# Tuning a minibinder against a bacterial ABC transporter protein

The target is a bacterial ABC transporter domain-containing protein.

Target sequence: MLPFRRKIGFVFQEGALFDSMTVGENVAYRLREDRVAEEEIESRVLEVLRFVELEHTVDMLPSELSGGMKRRVSIARALINQPTIVLYDSPTAGLDPVTSQTIIRLILRLRDVYGVTALLATHRLQDGFALANFHFDPETKRVVPNSQNGNGAAATNAARTRFLVYRDGGIYFEGEPGEIACSEDPYLKRFLT

Starting binder: RRFINILLNIDGNTIIVVVDIDSDDPEARRRLAERVYEKLAPYVPEDRREDLREIIRWVLRNY

Predicted starting complex, target first:
Amino acid sequence: MLPFRRKIGFVFQEGALFDSMTVGENVAYRLREDRVAEEEIESRVLEVLRFVELEHTVDMLPSELSGGMKRRVSIARALINQPTIVLYDSPTAGLDPVTSQTIIRLILRLRDVYGVTALLATHRLQDGFALANFHFDPETKRVVPNSQNGNGAAATNAARTRFLVYRDGGIYFEGEPGEIACSEDPYLKRFLT
Amino acid sequence: RRFINILLNIDGNTIIVVVDIDSDDPEARRRLAERVYEKLAPYVPEDRREDLREIIRWVLRNY
């Protein structure tokens, strides 16, 4: 018998909310399958909705939400079981730039403040660079660069960033992002533009 | 002809994986997912590795 198993959080591109259920019912779904007491469900649902700043939507239907709000509800649903790893499937797809920044900020906050491992699947390499080159500053509540810009402390994050390219089922390149930036290989240059 | 970017971020490590998806064959994608998993597994604690494997399989099956 497994003594304890952490659950994977999934944030799907389209939100994948049940249209016939309220926000609260969507977020609570897995807890109800597990027969958690209703008082505990209500408390946990409001807590994760507060985290995504949507507690006021608990009785709304998904059709009443913007795309960015649906994405944040989907994040809250993914968090209800207290996962240590979350997959974000194309988390900024179809969103305007301002809303996309809000979603990235939330992902960074989960990573940097709550220790949640982030795995992104995306066609937008820029979102990957946001996670690689930026962090959430809990004092200012803003996304800030990992570089020496701003405070002069040497950051080692660039040395901890690895880039892997798979082609034809195998590794084509492995190294630091700077090695790709200086590469003369036409194939690798495609990823920089 | 699709590229999918998989980014794993844990404990200050960032691993960006670009996959040039050149086959719709499910078995080829499953083998690729296992190879990507094997490369990424050392970066995560042992108790999260099976979860990581399932996520990578899902991504490469669905893209």

Every structure and outcome here is a computational prediction, and none comes from an experiment.

## 1. p.Ile6Tyr + p.Val18Arg

Problem: In the starting design, our current lead, Ile6 touches target Leu119, while Val18 nestles against target Phe163, Val165 and Phe191. Do larger residues suit these strand positions?

Solution: The variant is expected to be a weaker binder. Tyr6 still reaches Leu119, but Arg18 keeps only Phe191 among its packing partners. A charge probably suits this oily patch poorly, though either swap could be responsible.

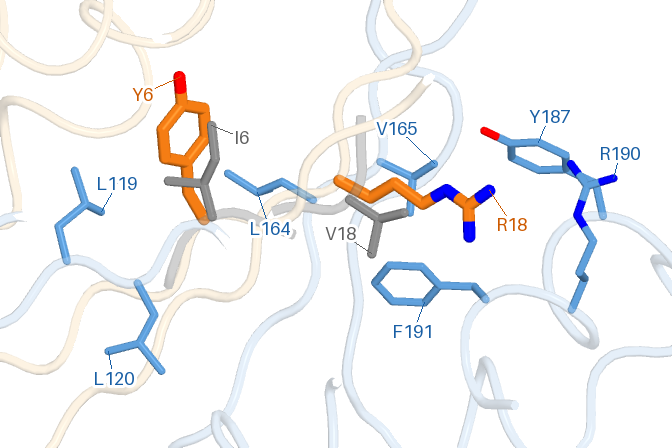
Swaps p.Ile6Tyr + p.Val18Arg near target Leu119 and Phe191, with old side chains gray, new ones orange and target residues blue. Each close-up shows one of several predicted models, with close polar atoms joined by dashes; the discussion ignores those that don't recur across predictions.

## 2. p.Ile15Leu

Problem: Binder Ile15, on the second strand, rests against target Arg162 and Leu164. What does its isomer do?

Solution: This swap is predicted to be deleterious. Leu15 touches only Arg162. Isoleucine branches next to the backbone, a shape strands favor, which may explain the difference.

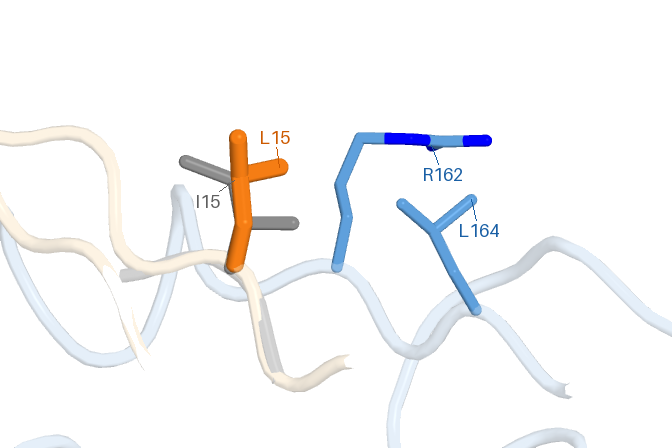
Swap p.Ile15Leu beside target Arg162 and Leu164.

## 3. p.Tyr63Phe

Problem: The binder's terminal Tyr63 hydrogen-bonds to target Asp89 and Ser90 and also touches Ala121 and His123. Does its hydroxyl matter?

Solution: The variant scores below the current lead. Phe63 retains only the His123 contact, suggesting that the hydroxyl anchors the ring.

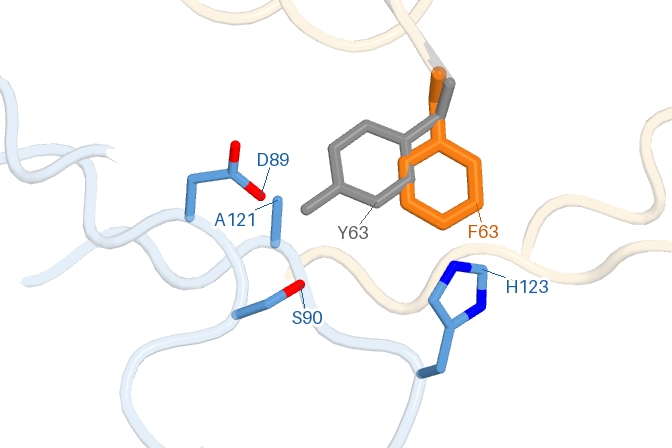
Swap p.Tyr63Phe with target Asp89, Ser90, Ala121 and His123.

## 4. p.Val36Leu

Problem: Val36, in the binder's first helix, leans on target Tyr166. Is there room for another carbon?

Solution: A much weaker binder is predicted. Leu36 still meets Tyr166, while binder Ile4 loses target Ala121 and Thr122. The extra bulk may shift the binder, but the local contacts don't explain so large a drop.

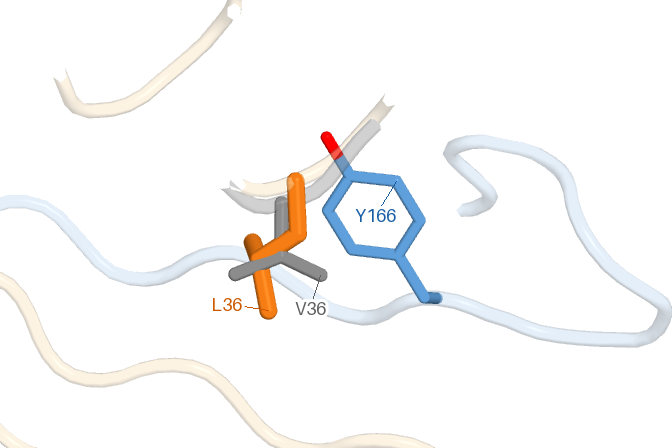
Swap p.Val36Leu next to target Tyr166.

## 5. p.Ile6Ser

Problem: Ile6 lies on the binder's first strand, against target Leu119. What happens with a small polar residue?

Solution: The swap is predicted to be very harmful, and the binder has no reliable placement. Serine probably removes hydrophobic bulk that supports the fold or the interface.

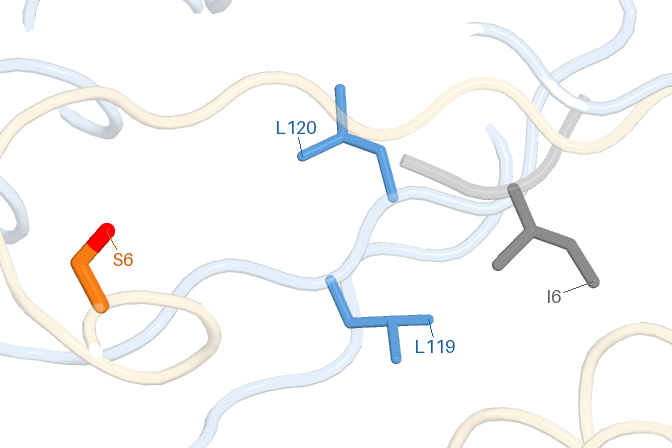
Swap p.Ile6Ser, overlaid on the earlier pose, near target Leu119 and Leu120.

## 6. p.Ile4Phe + p.Ile15Leu

Problem: Binder Ile4 contacts target Ala121 and Thr122, and Ile15 contacts target Arg162 and Leu164. How do a ring and a leucine fare together?

Solution: The pair scores far below the current lead. Both new side chains merely graze the target. Leu15 alone costs less, so Phe4 likely adds to the damage.

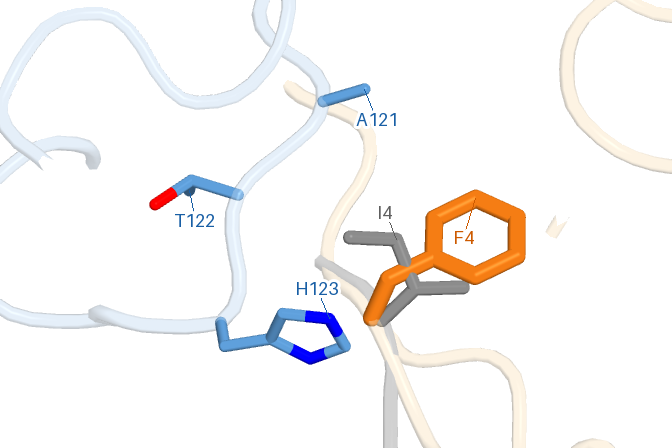
Swap p.Ile4Phe by target Ala121, Thr122 and His123.

## 7. p.Leu32Gln

Problem: Leu32, in the binder's first helix, sits against target Tyr166 and Gly169. Can an amide do that job?

Solution: The variant is expected to bind more weakly. Gln32 makes no lasting target contact, presumably because a polar tip covers the tyrosine ring less well.

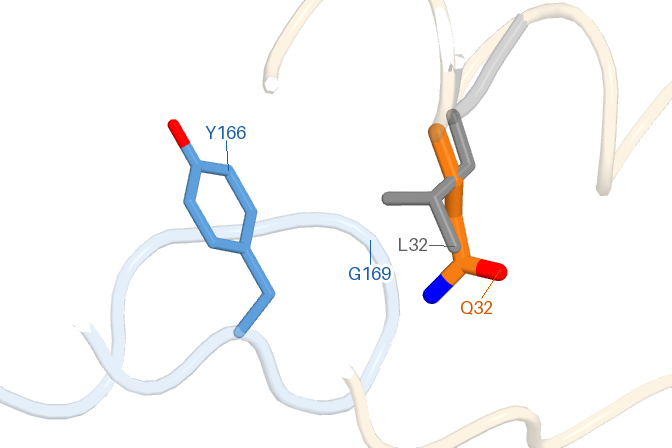
Swap p.Leu32Gln near target Tyr166 and Gly169.

## 8. p.Phe3Glu

Problem: Binder Phe3 lies against target Tyr187, Arg190 and Phe191, and its backbone hydrogen-bonds to target His123. What does an acid do here?

Solution: The swap is predicted to be beneficial, and this variant becomes the current lead. Glu3 keeps the backbone bond and forms a salt bridge with Arg190, while binder Asp20 gains one with target Arg167. This edge of the site seems to welcome a polar residue.

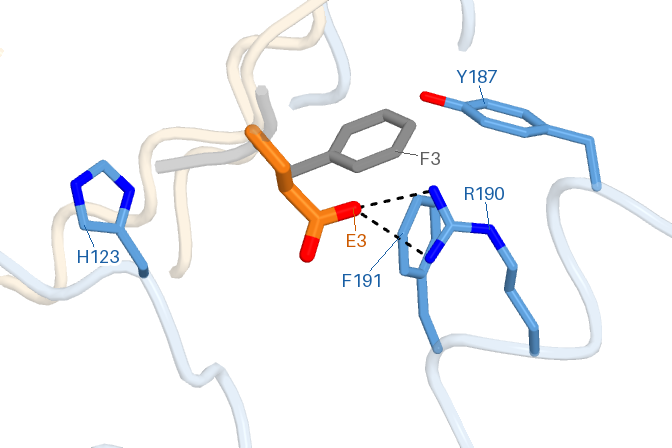
Swap p.Phe3Glu among target His123, Tyr187, Arg190 and Phe191.

## 9. p.Glu3Gln + p.Ile10Gln

Problem: Binder Glu3 pairs with target Arg190, and Ile10 touches target Thr117. How do two glutamines compare?

Solution: Together they are predicted to be neutral, and the current lead stays. Gln3 trades the salt bridge for contact with target Phe191, and Gln10 hydrogen-bonds to Thr117. Either the bridge is dispensable or the new contacts offset its loss.

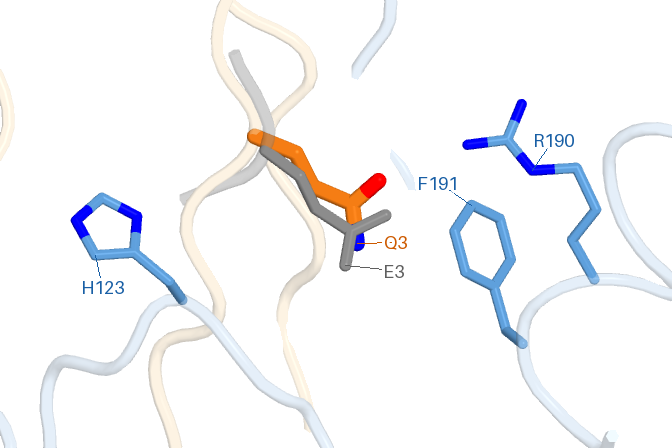
Swap p.Glu3Gln with target His123, Arg190 and Phe191.

## 10. p.Asp20Leu

Problem: Asp20, on the binder's second strand, forms a salt bridge with target Arg167 and a hydrogen bond with target Tyr187. Is its charge needed?

Solution: The change is predicted to be harmless but no improvement, so Asp20 stays. Leu20 lies along Arg167 and keeps a backbone bond to target Tyr166. Packing apparently can replace the polar contacts.

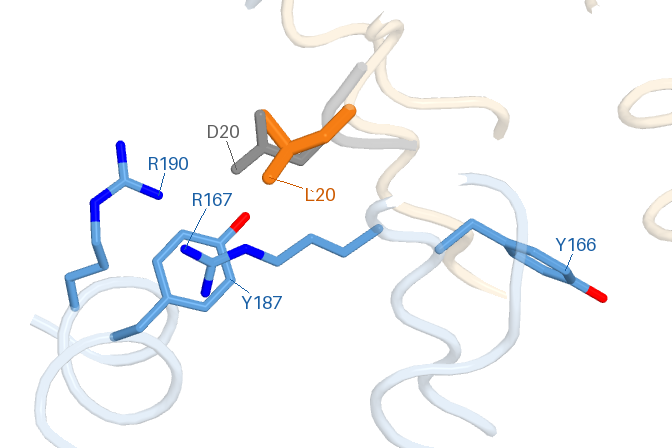
Swap p.Asp20Leu near target Tyr166, Arg167 and Tyr187.

## 11. p.Leu8Tyr

Problem: Binder Leu8, on the first strand, only brushes target Thr117, Ala118 and Leu119. What does a larger ring bring?

Solution: The variant scores well below the current lead. Tyr8 does settle against Thr117 and Leu119, but binder Thr14 and Asp20 lose backbone bonds to target Arg160 and Asp168. The ring may disturb the strand pairing.

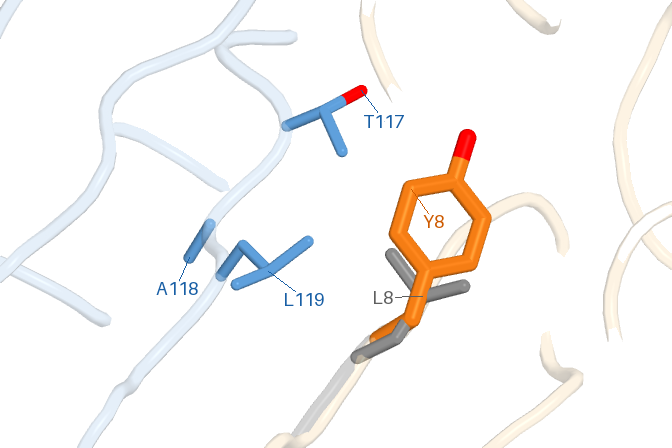
Swap p.Leu8Tyr beside target Thr117, Ala118 and Leu119.

## 12. p.Ile15Val + p.Arg35Tyr

Problem: Binder Ile15 now touches target Leu164, and Arg35, in the first helix, hydrogen-bonds to the backbone of target Gly169. What follows from shortening one and making the other aromatic?

Solution: The combination is predicted to be strongly deleterious. No dependable pose emerges, so contacts cannot tell us which swap is responsible.

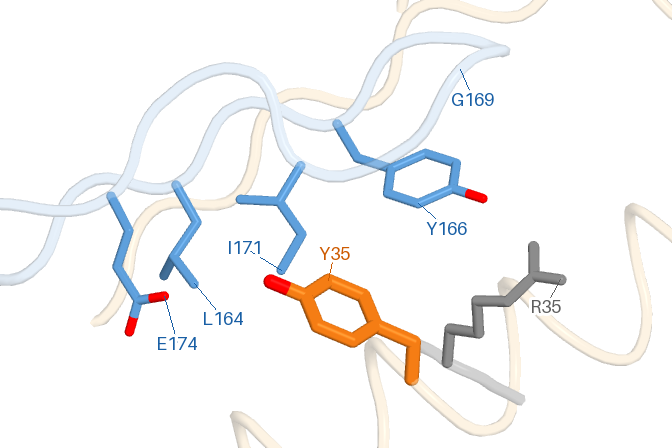
Swap p.Arg35Tyr near target Tyr166, Gly169 and Ile171.

## 13. p.Glu54Gln + p.Tyr63Glu

Problem: Glu54, in the binder's second helix, skims target Arg5 and Ile8, while Tyr63 bonds to target Asp89 and Ser90. What if the acid moves to the terminus?

Solution: This variant is expected to be a far weaker binder. Gln54 remains peripheral, and Glu63 has no stable partner. Losing the ring and risking repulsion from Asp89 are plausible causes, although the swaps aren't separated.

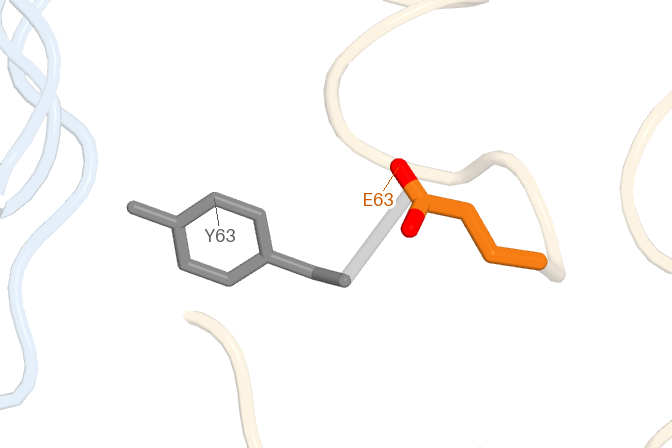
Swap p.Tyr63Glu, with the old binder overlaid on the new pose and no target residue near enough to draw.

## 14. p.Leu7Ile + p.Asn9Ser

Problem: On the binder's first strand, Leu7 touches target Gly128 and Leu131, and Asn9 touches target Arg111. Their backbones pair with target Leu120 and Ala118. How do an isomer and a shorter polar residue fare?

Solution: The variant scores far above the current lead and replaces it. Both backbone pairings persist, Ile7 adds side-chain contact with Leu120, and Ser9 hydrogen-bonds to Arg111. Isoleucine's strand preference and serine's compact fit may both contribute, but neither is tested alone.

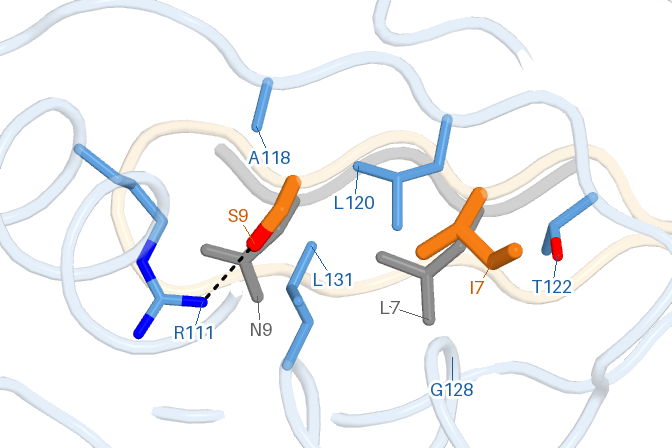
Swaps p.Leu7Ile + p.Asn9Ser with target Arg111, Leu120, Gly128 and Leu131.

## 15. p.Thr14Gln + p.Val36Trp

Problem: Binder Thr14, on the second strand, meets target Leu131 and Ala132, and Val36 meets target Tyr166. Can both positions grow?

Solution: The pair is predicted to be highly harmful, leaving the binder's position uncertain. Crowding by Trp36 would fit the leucine result, though Gln14 may share the blame.

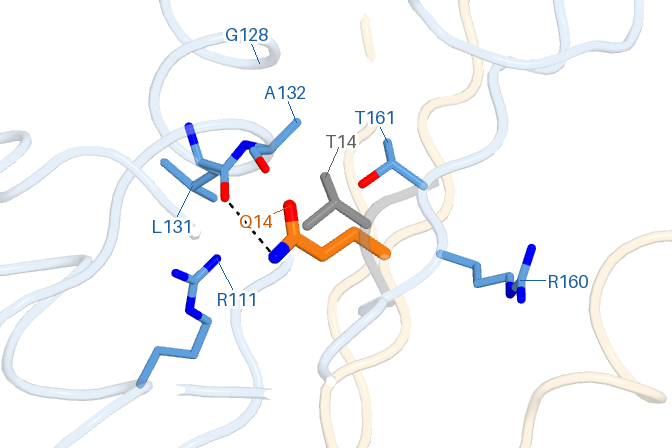
Swap p.Thr14Gln near target Leu131, Ala132 and Arg160.

## 16. p.Ile55Met

Problem: Ile55, in the binder's second helix, faces target Ile8, Leu87 and Leu119. How does a longer, unbranched chain behave?

Solution: A stronger binder is expected, and the variant takes over as the current lead. Met55 keeps those partners and also reaches target Ile85 and Val86. Its flexibility probably lets it fill this hydrophobic patch more fully.

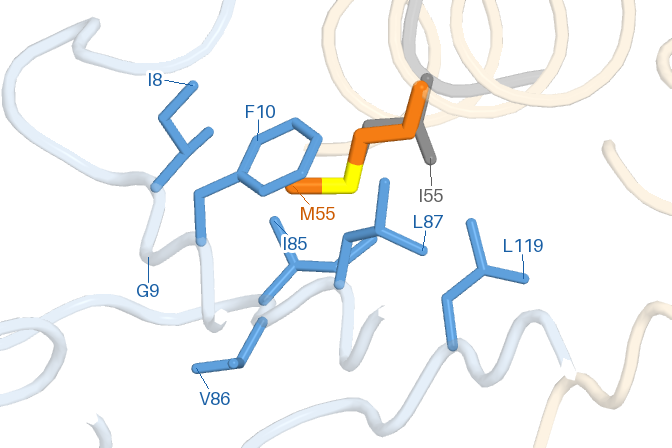
Swap p.Ile55Met among target Ile8, Ile85, Val86, Leu87 and Leu119.

## 17. p.Asn5Pro + p.Arg48Met

Problem: Binder Asn5, on the first strand, hydrogen-bonds to target Thr122 and touches Leu125. Arg48, in the second helix, bonds to target Thr117 and touches Thr84. Can nonpolar residues stand in?

Solution: The predicted effect is neutral, so neither swap is kept. Pro5 retains a backbone bond to Thr122 and adds target His123, while Met48 rests on target Thr84, Ile85 and Thr117. New packing may balance the lost hydrogen bonds.

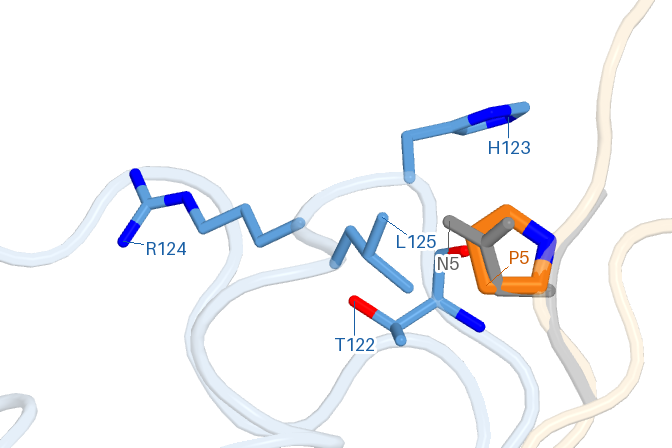
Swap p.Asn5Pro beside target Thr122, His123 and Leu125.

## What this target wants

The best design carries p.Phe3Glu + p.Leu7Ile + p.Asn9Ser + p.Ile55Met. It has a confidently modelled interface and is expected to be a much stronger binder than the start.

Final binder: RREINIILSIDGNTIIVVVDIDSDDPEARRRLAERVYEKLAPYVPEDRREDLREMIRWVLRNY

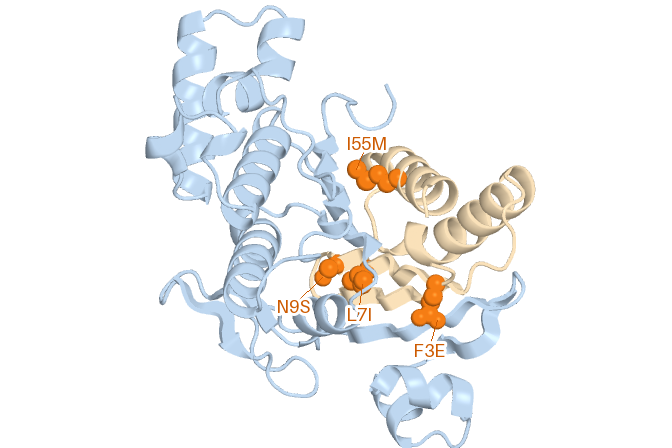
The final complex, with the target pale blue, the binder pale orange and changed side chains as orange spheres.

The predictions favor two binder strands pairing backbone to backbone with the target, one along Ala118 to Thr122 and the other along Arg160 to Tyr166. On these strands, they prefer branched hydrophobic residues such as Ile4, Ile6, Ile15 and Val18, along with the combination of Ile7 and Ser9. Position 3, near target Arg190, does well with a polar side chain, and position 20 accepts aspartate or leucine.

On the binder's helices, the predictions favor Leu32 and a compact Val36 against target Tyr166, and a flexible Met55 in the hydrophobic patch around target Leu87. The terminal Tyr63 is best kept with its hydroxyl, which reaches target Asp89 and Ser90.

They disfavor extra bulk at binder positions 8 and 36, and probably 4, as well as serine at 6, glutamine at 32 and leucine at 15. Added side-chain contact appears to help only when the strand pairing survives it.